Interviewer: What is the target?

Designer: It is a DUF3013 domain-containing protein, possibly just one domain of it. The site combines acidic strands and loops with hydrophobic side chains. Every structure and binding effect here is inferred by computation, not observed.

Interviewer: The target sequence is MATYGFLDILEEELDKNFPFDFEISWDKRNHAVEVSFLLEAQNAAGVEMVDEDGEVSSDDILFEEAVLFYNPAKSTVNEEDYLTVIPYLPKKGFSREFLAYFALFLKDTAEVGLDVLMDFLEDPEAEEFVMEWNQEVFEEGKIGLEKGEFYPYPRY

The starting binder, a nanobody, is EVQLVESGGGLVQAGDSLRLSCTASGRSLRNLAVAWFRQAPGKEREFVSVIQPLISSTDYADSVRGRFSISADSAKNTVYLQMNSLKPEDTAVYYCAVSRRLSRGGLIPEEEYSHWGQGTQVTVSS

Folding the sequences together gives this model.
Amino acid sequence: MATYGFLDILEEELDKNFPFDFEISWDKRNHAVEVSFLLEAQNAAGVEMVDEDGEVSSDDILFEEAVLFYNPAKSTVNEEDYLTVIPYLPKKGFSREFLAYFALFLKDTAEVGLDVLMDFLEDPEAEEFVMEWNQEVFEEGKIGLEKGEFYPYPRY
Amino acid sequence: EVQLVESGGGLVQAGDSLRLSCTASGRSLRNLAVAWFRQAPGKEREFVSVIQPLISSTDYADSVRGRFSISADSAKNTVYLQMNSLKPEDTAVYYCAVSRRLSRGGLIPEEEYSHWGQGTQVTVSS
Repeated sequence: MATYGFLDILEEELDKNFPFDFEISWDKRNHAVEVSFLLEAQNAAGVEMVDEDGEVSSDDILFEEAVLFYNPAKSTVNEEDYLTVIPYLPKKGFSREFLAYFALFLKDTAEVGLDVLMDFLEDPEAEEFVMEWNQEVFEEGKIGLEKGEFYPYPRY
Repeated sequence: EVQLVESGGGLVQAGDSLRLSCTASGRSLRNLAVAWFRQAPGKEREFVSVIQPLISSTDYADSVRGRFSISADSAKNTVYLQMNSLKPEDTAVYYCAVSRRLSRGGLIPEEEYSHWGQGTQVTVSS
């Protein structure tokens, strides 16, 4: 059922095309939809970490990131909180083709990001890590995806 | 959106201890660099300590090394700064800040910290 507008389609396309754990959160007051996801990095090097209980561990490393869909007219957004932020028009929303593309792009971004994280963890000469979203490539791949049915921002 | 709230400041005497807390909402601190900075009246803000929970990394400014200890409690989404053997020169407003950039050496430029708390006052009398 599409009573949640593009949220329903976003969830469907992420379920289909995005192989990592994710959660969709709807911030009605800020007119924003957050997609958060969790990557599990193999801790083959035995790097010790503080776990959720504050205890030191060498188990697999969990890395969390988020993307925000926002209304430029209504939302308050600090872009640096997110891997990327994506504006929506409430009445138009998004096509299924766009949301499928987003899910596949996010998958590729997460896969590359996981590889870079693994390299950072395993190589003591790797100085820094930050997961990156390639906005230029994303914008280029959006061209021609305005086909078929569009799904609006959910009513509430 | 990340929100940071510092607490635990106060007025103490030289040699005393205080424990500062930085609690985040809106986002997990797990894969962030979380740092404490401080600013004394009339001085520039300076780095105090950083923790990077993902890689079990901590670092300290030379002026506090051996006296201050930084730790994290991921279940409470909170970072602590245990300040022991306090001196009058530790008097400052203490801020917590976060960055999505991780650095193995712990050196993250101040401009890379995207969110800052409102600060908590620490006053150490002689």

With each chain numbered sequentially, where does the binder sit?

Designer: CDR1 and CDR2 meet the target's strand from Ile61 to Glu65. CDR3 runs along the target's Phe120 to Met131 and also reaches its Asn78, Glu80 and Asp81.

Interviewer: What do the binder substitutions Arg30→Lys and Leu54→Asn do?

Designer: The model makes this design much less likely to bind, and cannot place it reliably. In the parent sequence, Arg30 touches the target's Leu62, and Leu54 rests against its Ile61 and Phe63. Polar asparagine probably suits that oily patch poorly, though either substitution could be responsible.

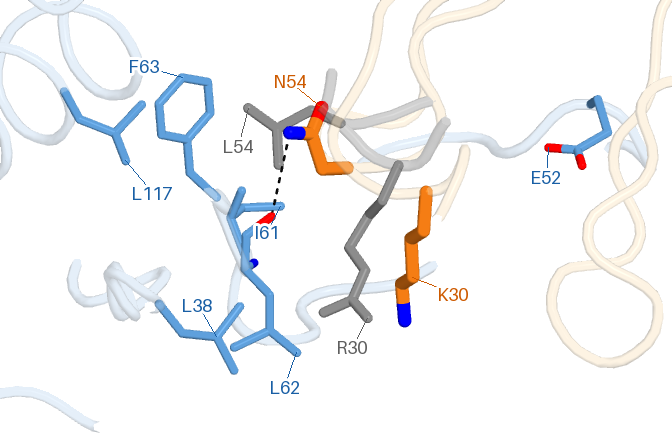
Leu54→Asn and Arg30→Lys near the target's Ile61, Leu62 and Phe63, with old side chains gray, new ones orange and target residues blue. The close-ups each come from a single predicted structure, whose polar contacts are dashed; some don't hold up in repeat predictions, and the text doesn't count them.

Interviewer: What about Arg104→Tyr and Ser114→His, both in CDR3?

Designer: This design is more likely to bind, by the model, and becomes the parent sequence. Tyr104 gives up arginine's hydrogen bonds to the target backbone at Asp123 and Ala126, keeps the one at Phe120 and adds one at Leu121. Ser114 merely touched the target's Glu80, whereas histidine hydrogen-bonds to Asp81 and through backbone atoms to Asn78 and Glu80. Its longer, polar side chain plausibly suits that acidic corner, but the credit cannot be divided.

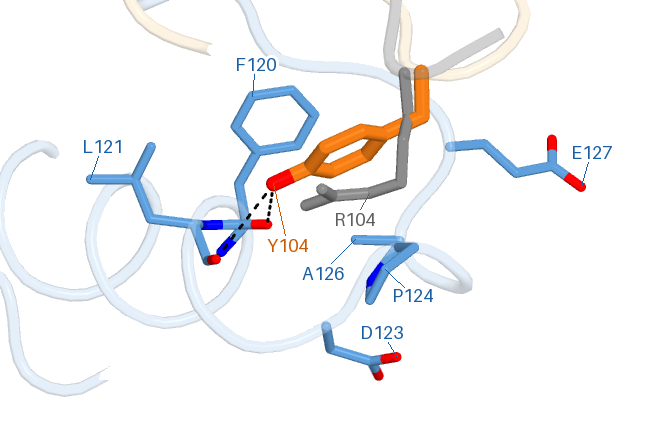
Arg104→Tyr beside the target's Phe120, Leu121 and Pro124.

Interviewer: And Asn31→Thr with Leu102→Ile?

Designer: Binding is predicted to be less likely. Thr31 keeps the hydrogen bond to the target's Glu64 backbone, while Ile102 still touches its Phe120 and pairs with its Phe129 backbone. Both new side chains branch close to the main chain, which might be awkward, but the contacts do not explain the decline.

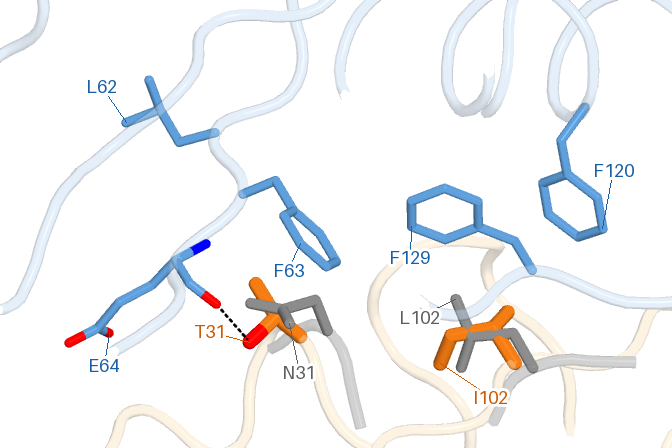
Leu102→Ile and Asn31→Thr with the target's Phe63, Glu64, Phe120 and Phe129.

Interviewer: How does Asn31→Ser fare with Gly105→Asn?

Designer: The model finds it more likely to bind, so both substitutions enter the parent sequence. Ser31 preserves the hydrogen bond to the target's Glu64 backbone and lies against Phe63 and Glu64. Position 105 has no stable contact before or after. Elsewhere, the binder's Arg100 picks up the target's Tyr82. A small polar residue may fit well at 31, though threonine made the same contacts.

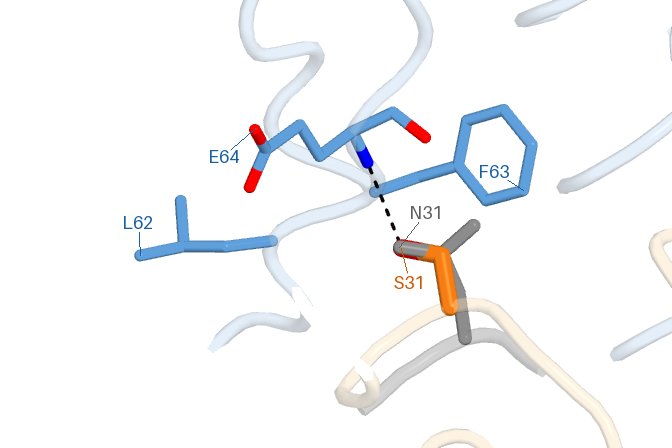
Asn31→Ser beside the target's Leu62, Phe63 and Glu64.

Interviewer: What happens with Ser31→Pro and Arg101→Lys?

Designer: The design becomes far less likely to bind, according to the model. Lys101 retains arginine's salt bridge to the target's Glu128. Pro31 still touches the target's Phe63 but, having no hydrogen-bond donor, loses the bond to Glu64. That loss is the likelier cause.

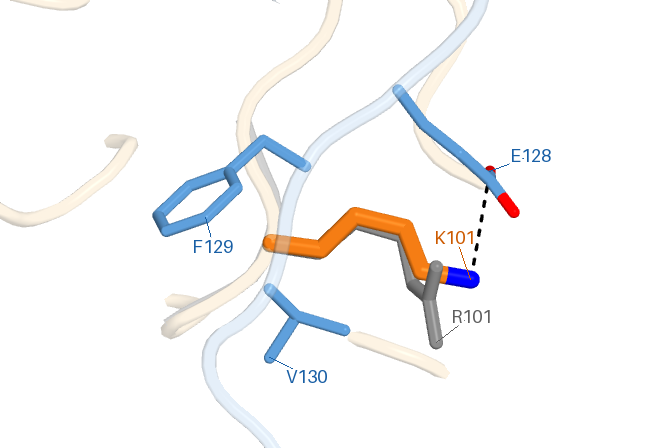
Arg101→Lys near the target's Glu128 and Val130.

Interviewer: And Pro53→Val with Arg101→Tyr?

Designer: The model judges binding less likely. Pro53, in CDR2, only grazed the target's Met49, and valine makes no lasting contact. Tyr101 lies against the target's Glu128 and Val130, but the salt bridge is gone. Losing a polar link to Glu128 may matter, as may removing proline's restraint on the loop.

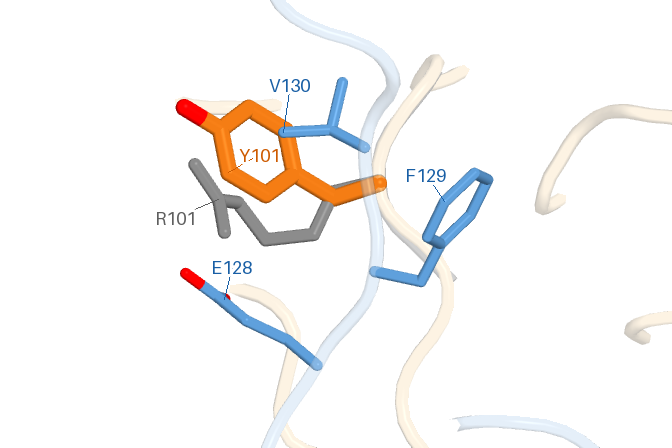
Arg101→Tyr with the target's Glu128, Phe129 and Val130.

Interviewer: What comes of Leu54→Ile and Leu102→Phe?

Designer: This pair is less likely to bind in the prediction. Ile54 meets the target's Ile61 and Phe63, as leucine did. Phe102 keeps leucine's contacts and also presses against the target's Phe63 and Phe129. The ring may crowd that space, or isoleucine may fit less well; extra contact does not guarantee a better design.

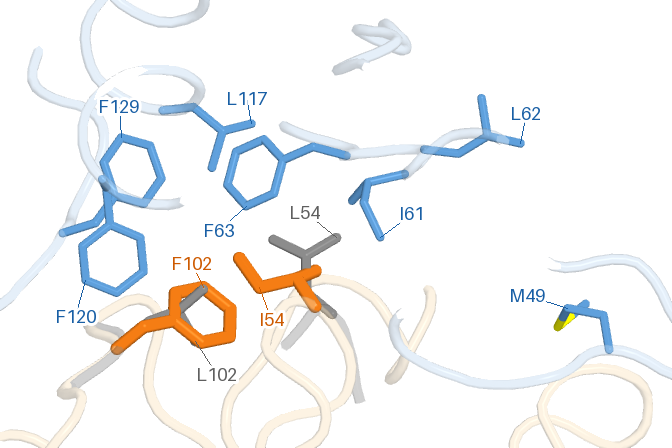
Leu102→Phe and Leu54→Ile among the target's Ile61, Phe63, Phe120 and Phe129.

Interviewer: How about Ser31→Tyr with Ser103→Thr?

Designer: By the model, it is less likely to bind. Tyr31 spreads across the target's Leu62, Phe63 and Glu64 but loses the hydrogen bond to the Glu64 backbone. Position 103 only brushes the target with either side chain, so I suspect the lost bond.

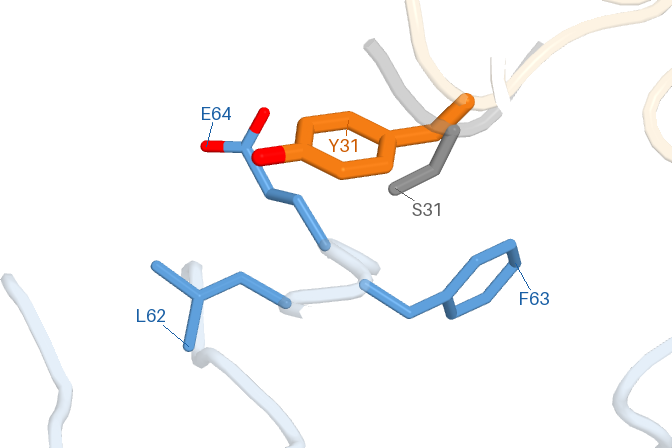
Ser31→Tyr against the target's Leu62, Phe63 and Glu64.

Interviewer: What do Arg101→His and Tyr104→Gln do?

Designer: They make predicted binding more likely, and this becomes the parent sequence. His101 replaces the salt bridge to the target's Glu128 with a hydrogen bond and still touches Val130. Gln104 releases the target's Leu121, keeps the hydrogen bond to its Phe120 backbone and settles against Asp123, Pro124 and Ala126. Its backbone pairing shifts from Glu127 to Ala126. A flexible polar side chain may follow this loop better than a ring, though neither substitution is isolated.

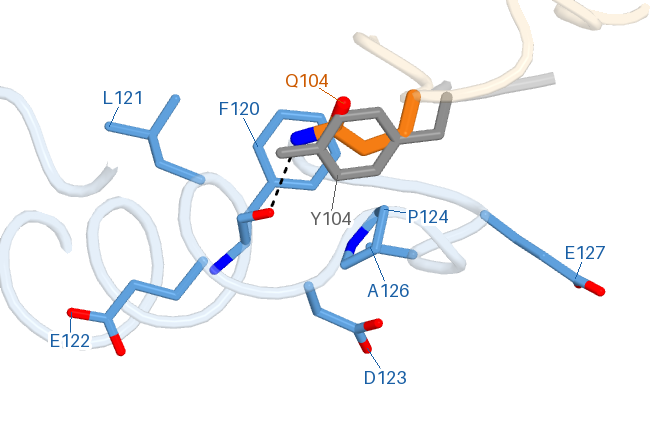
Tyr104→Gln beside the target's Phe120, Asp123, Pro124 and Ala126.

Interviewer: And Leu54→Ile with His114→Gln?

Designer: That design is much less likely to bind, the model says. Ile54 again preserves leucine's contacts. Gln114 only touches the target's Glu80, losing histidine's hydrogen bonds with Asn78, Glu80 and Asp81. This suggests that the network matters and that polarity alone cannot sustain it.

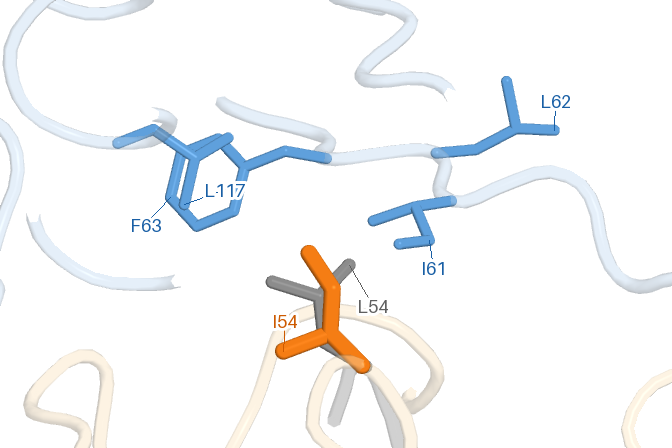
Leu54→Ile near the target's Ile61 and Phe63.

Interviewer: What follows from Arg27→Trp and Leu102→Thr?

Designer: Binding becomes less likely in the model. The binder's Arg27 formed a salt bridge with the target's Glu65 and a hydrogen bond to its Asp81 backbone. Tryptophan just leans on Asp81, probably a poor exchange on an acidic surface. Thr102 keeps leucine's contacts but offers the target's Phe120 less hydrophobic surface.

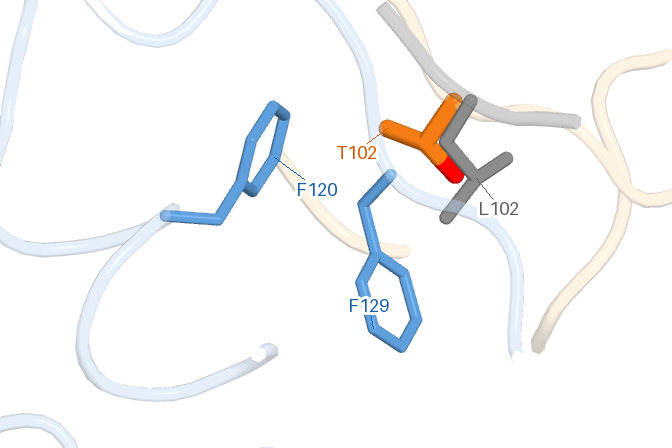
Leu102→Thr with the target's Phe120 and Phe129.

Interviewer: And Arg27→Thr with Ser31→Tyr?

Designer: The prediction is that it is far less likely to bind. Short, uncharged Thr27 has no stable contact, forfeiting the links to the target's Glu65 and Asp81. Tyr31 again loses the hydrogen bond to the target's Glu64 backbone. The two losses in CDR1 may compound each other.

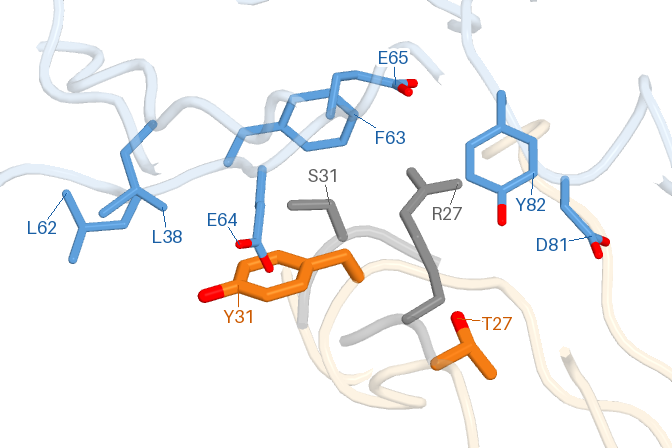
Ser31→Tyr and Arg27→Thr near the target's Phe63, Glu64, Glu65 and Asp81.

Interviewer: How does Arg30→Ser do with Leu102→Phe?

Designer: It comes out less likely to bind, by the model. In the parent sequence Arg30 now lies against the target's Glu64, a contact serine does not keep. Phe102 again reaches the target's Phe63 and Phe129. Lost positive charge or crowding could each contribute.

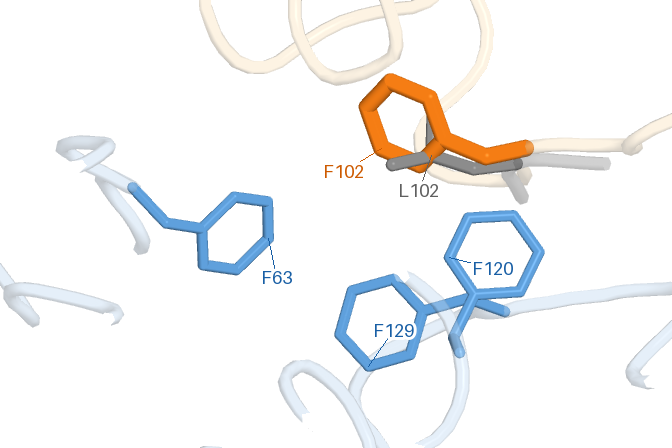
Leu102→Phe among the target's Phe63, Phe120 and Phe129.

Interviewer: What about Leu102→Phe with Gln104→Tyr?

Designer: The model considers binding much less likely. Phe102 makes the same added aromatic contacts. Tyr104 regains its hydrogen bond to the target's Leu121 backbone but loses Asp123 and Ala126, and now pairs its own backbone with neither Ala126 nor Glu127. Tyrosine served in an earlier parent sequence, so the trouble may be two rings crowding the target's Phe120.

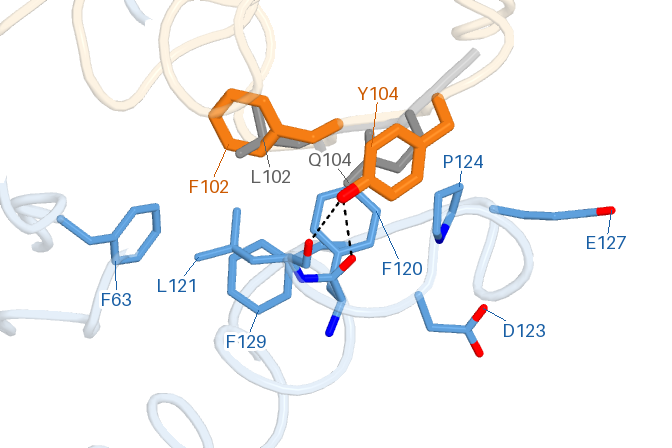
Gln104→Tyr and Leu102→Phe around the target's Phe120, Leu121, Pro124 and Phe129.

Interviewer: And Arg100→Trp with Leu102→Phe?

Designer: This is far less likely to bind, by the model, and no dependable placement emerges. Arg100 formed a salt bridge with the target's Glu65, hydrogen-bonded to its Met131 backbone and touched Asp81, Tyr82 and Val130. Bulky, neutral tryptophan cannot supply that charge. Other designs with Phe102 kept a placement, which points toward position 100.

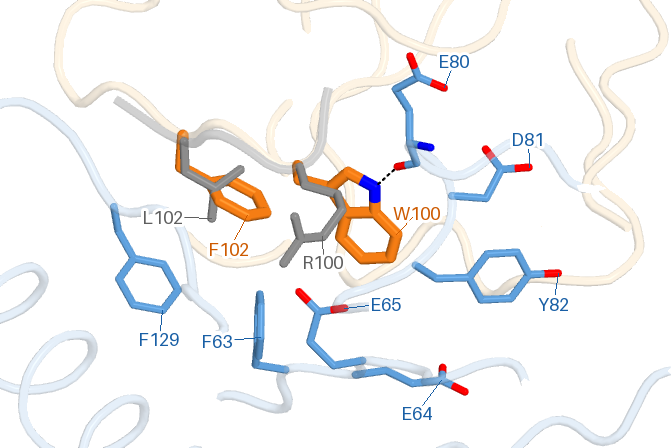
Arg100→Trp and Leu102→Phe with the target's Phe63, Glu65, Asp81, Tyr82 and Phe129.

Interviewer: Which design is best overall?

Designer: The one carrying Asn31→Ser, Arg101→His, Arg104→Gln, Gly105→Asn and Ser114→His. The model finds it much more likely to bind than the starting nanobody and is confident of its interface.

Its sequence is EVQLVESGGGLVQAGDSLRLSCTASGRSLRSLAVAWFRQAPGKEREFVSVIQPLISSTDYADSVRGRFSISADSAKNTVYLQMNSLKPEDTAVYYCAVSRHLSQNGLIPEEEYHHWGQGTQVTVSS

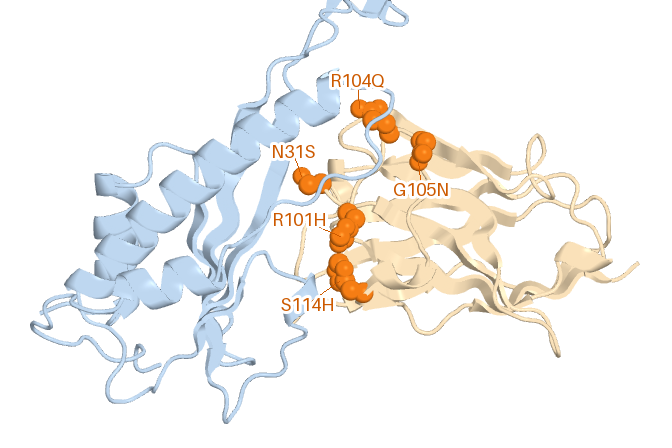
The whole final complex, with the target pale blue, the binder pale orange and side chains that differ from the start as orange spheres.

Interviewer: What does this target want from a binder?

Designer: The predictions favor arginines at binder positions 27 and 100, pairing with the target's Glu65, and histidine at 114, bonding around its Asp81. They favor leucines at 54 and 102 against the target's Phe63 and Phe120, respectively. Polar residues complete the fit: serine at 31 for the target's Glu64 backbone, histidine at 101 for its Glu128, and glutamine at 104 for the loop after its Phe120.

Because the substitutions came in pairs, individual preferences remain inferences. The predictions discourage removing the arginines at 27, 30 or 100, replacing either leucine, putting proline or tyrosine at 31, and giving up hydrogen bonds for bulk.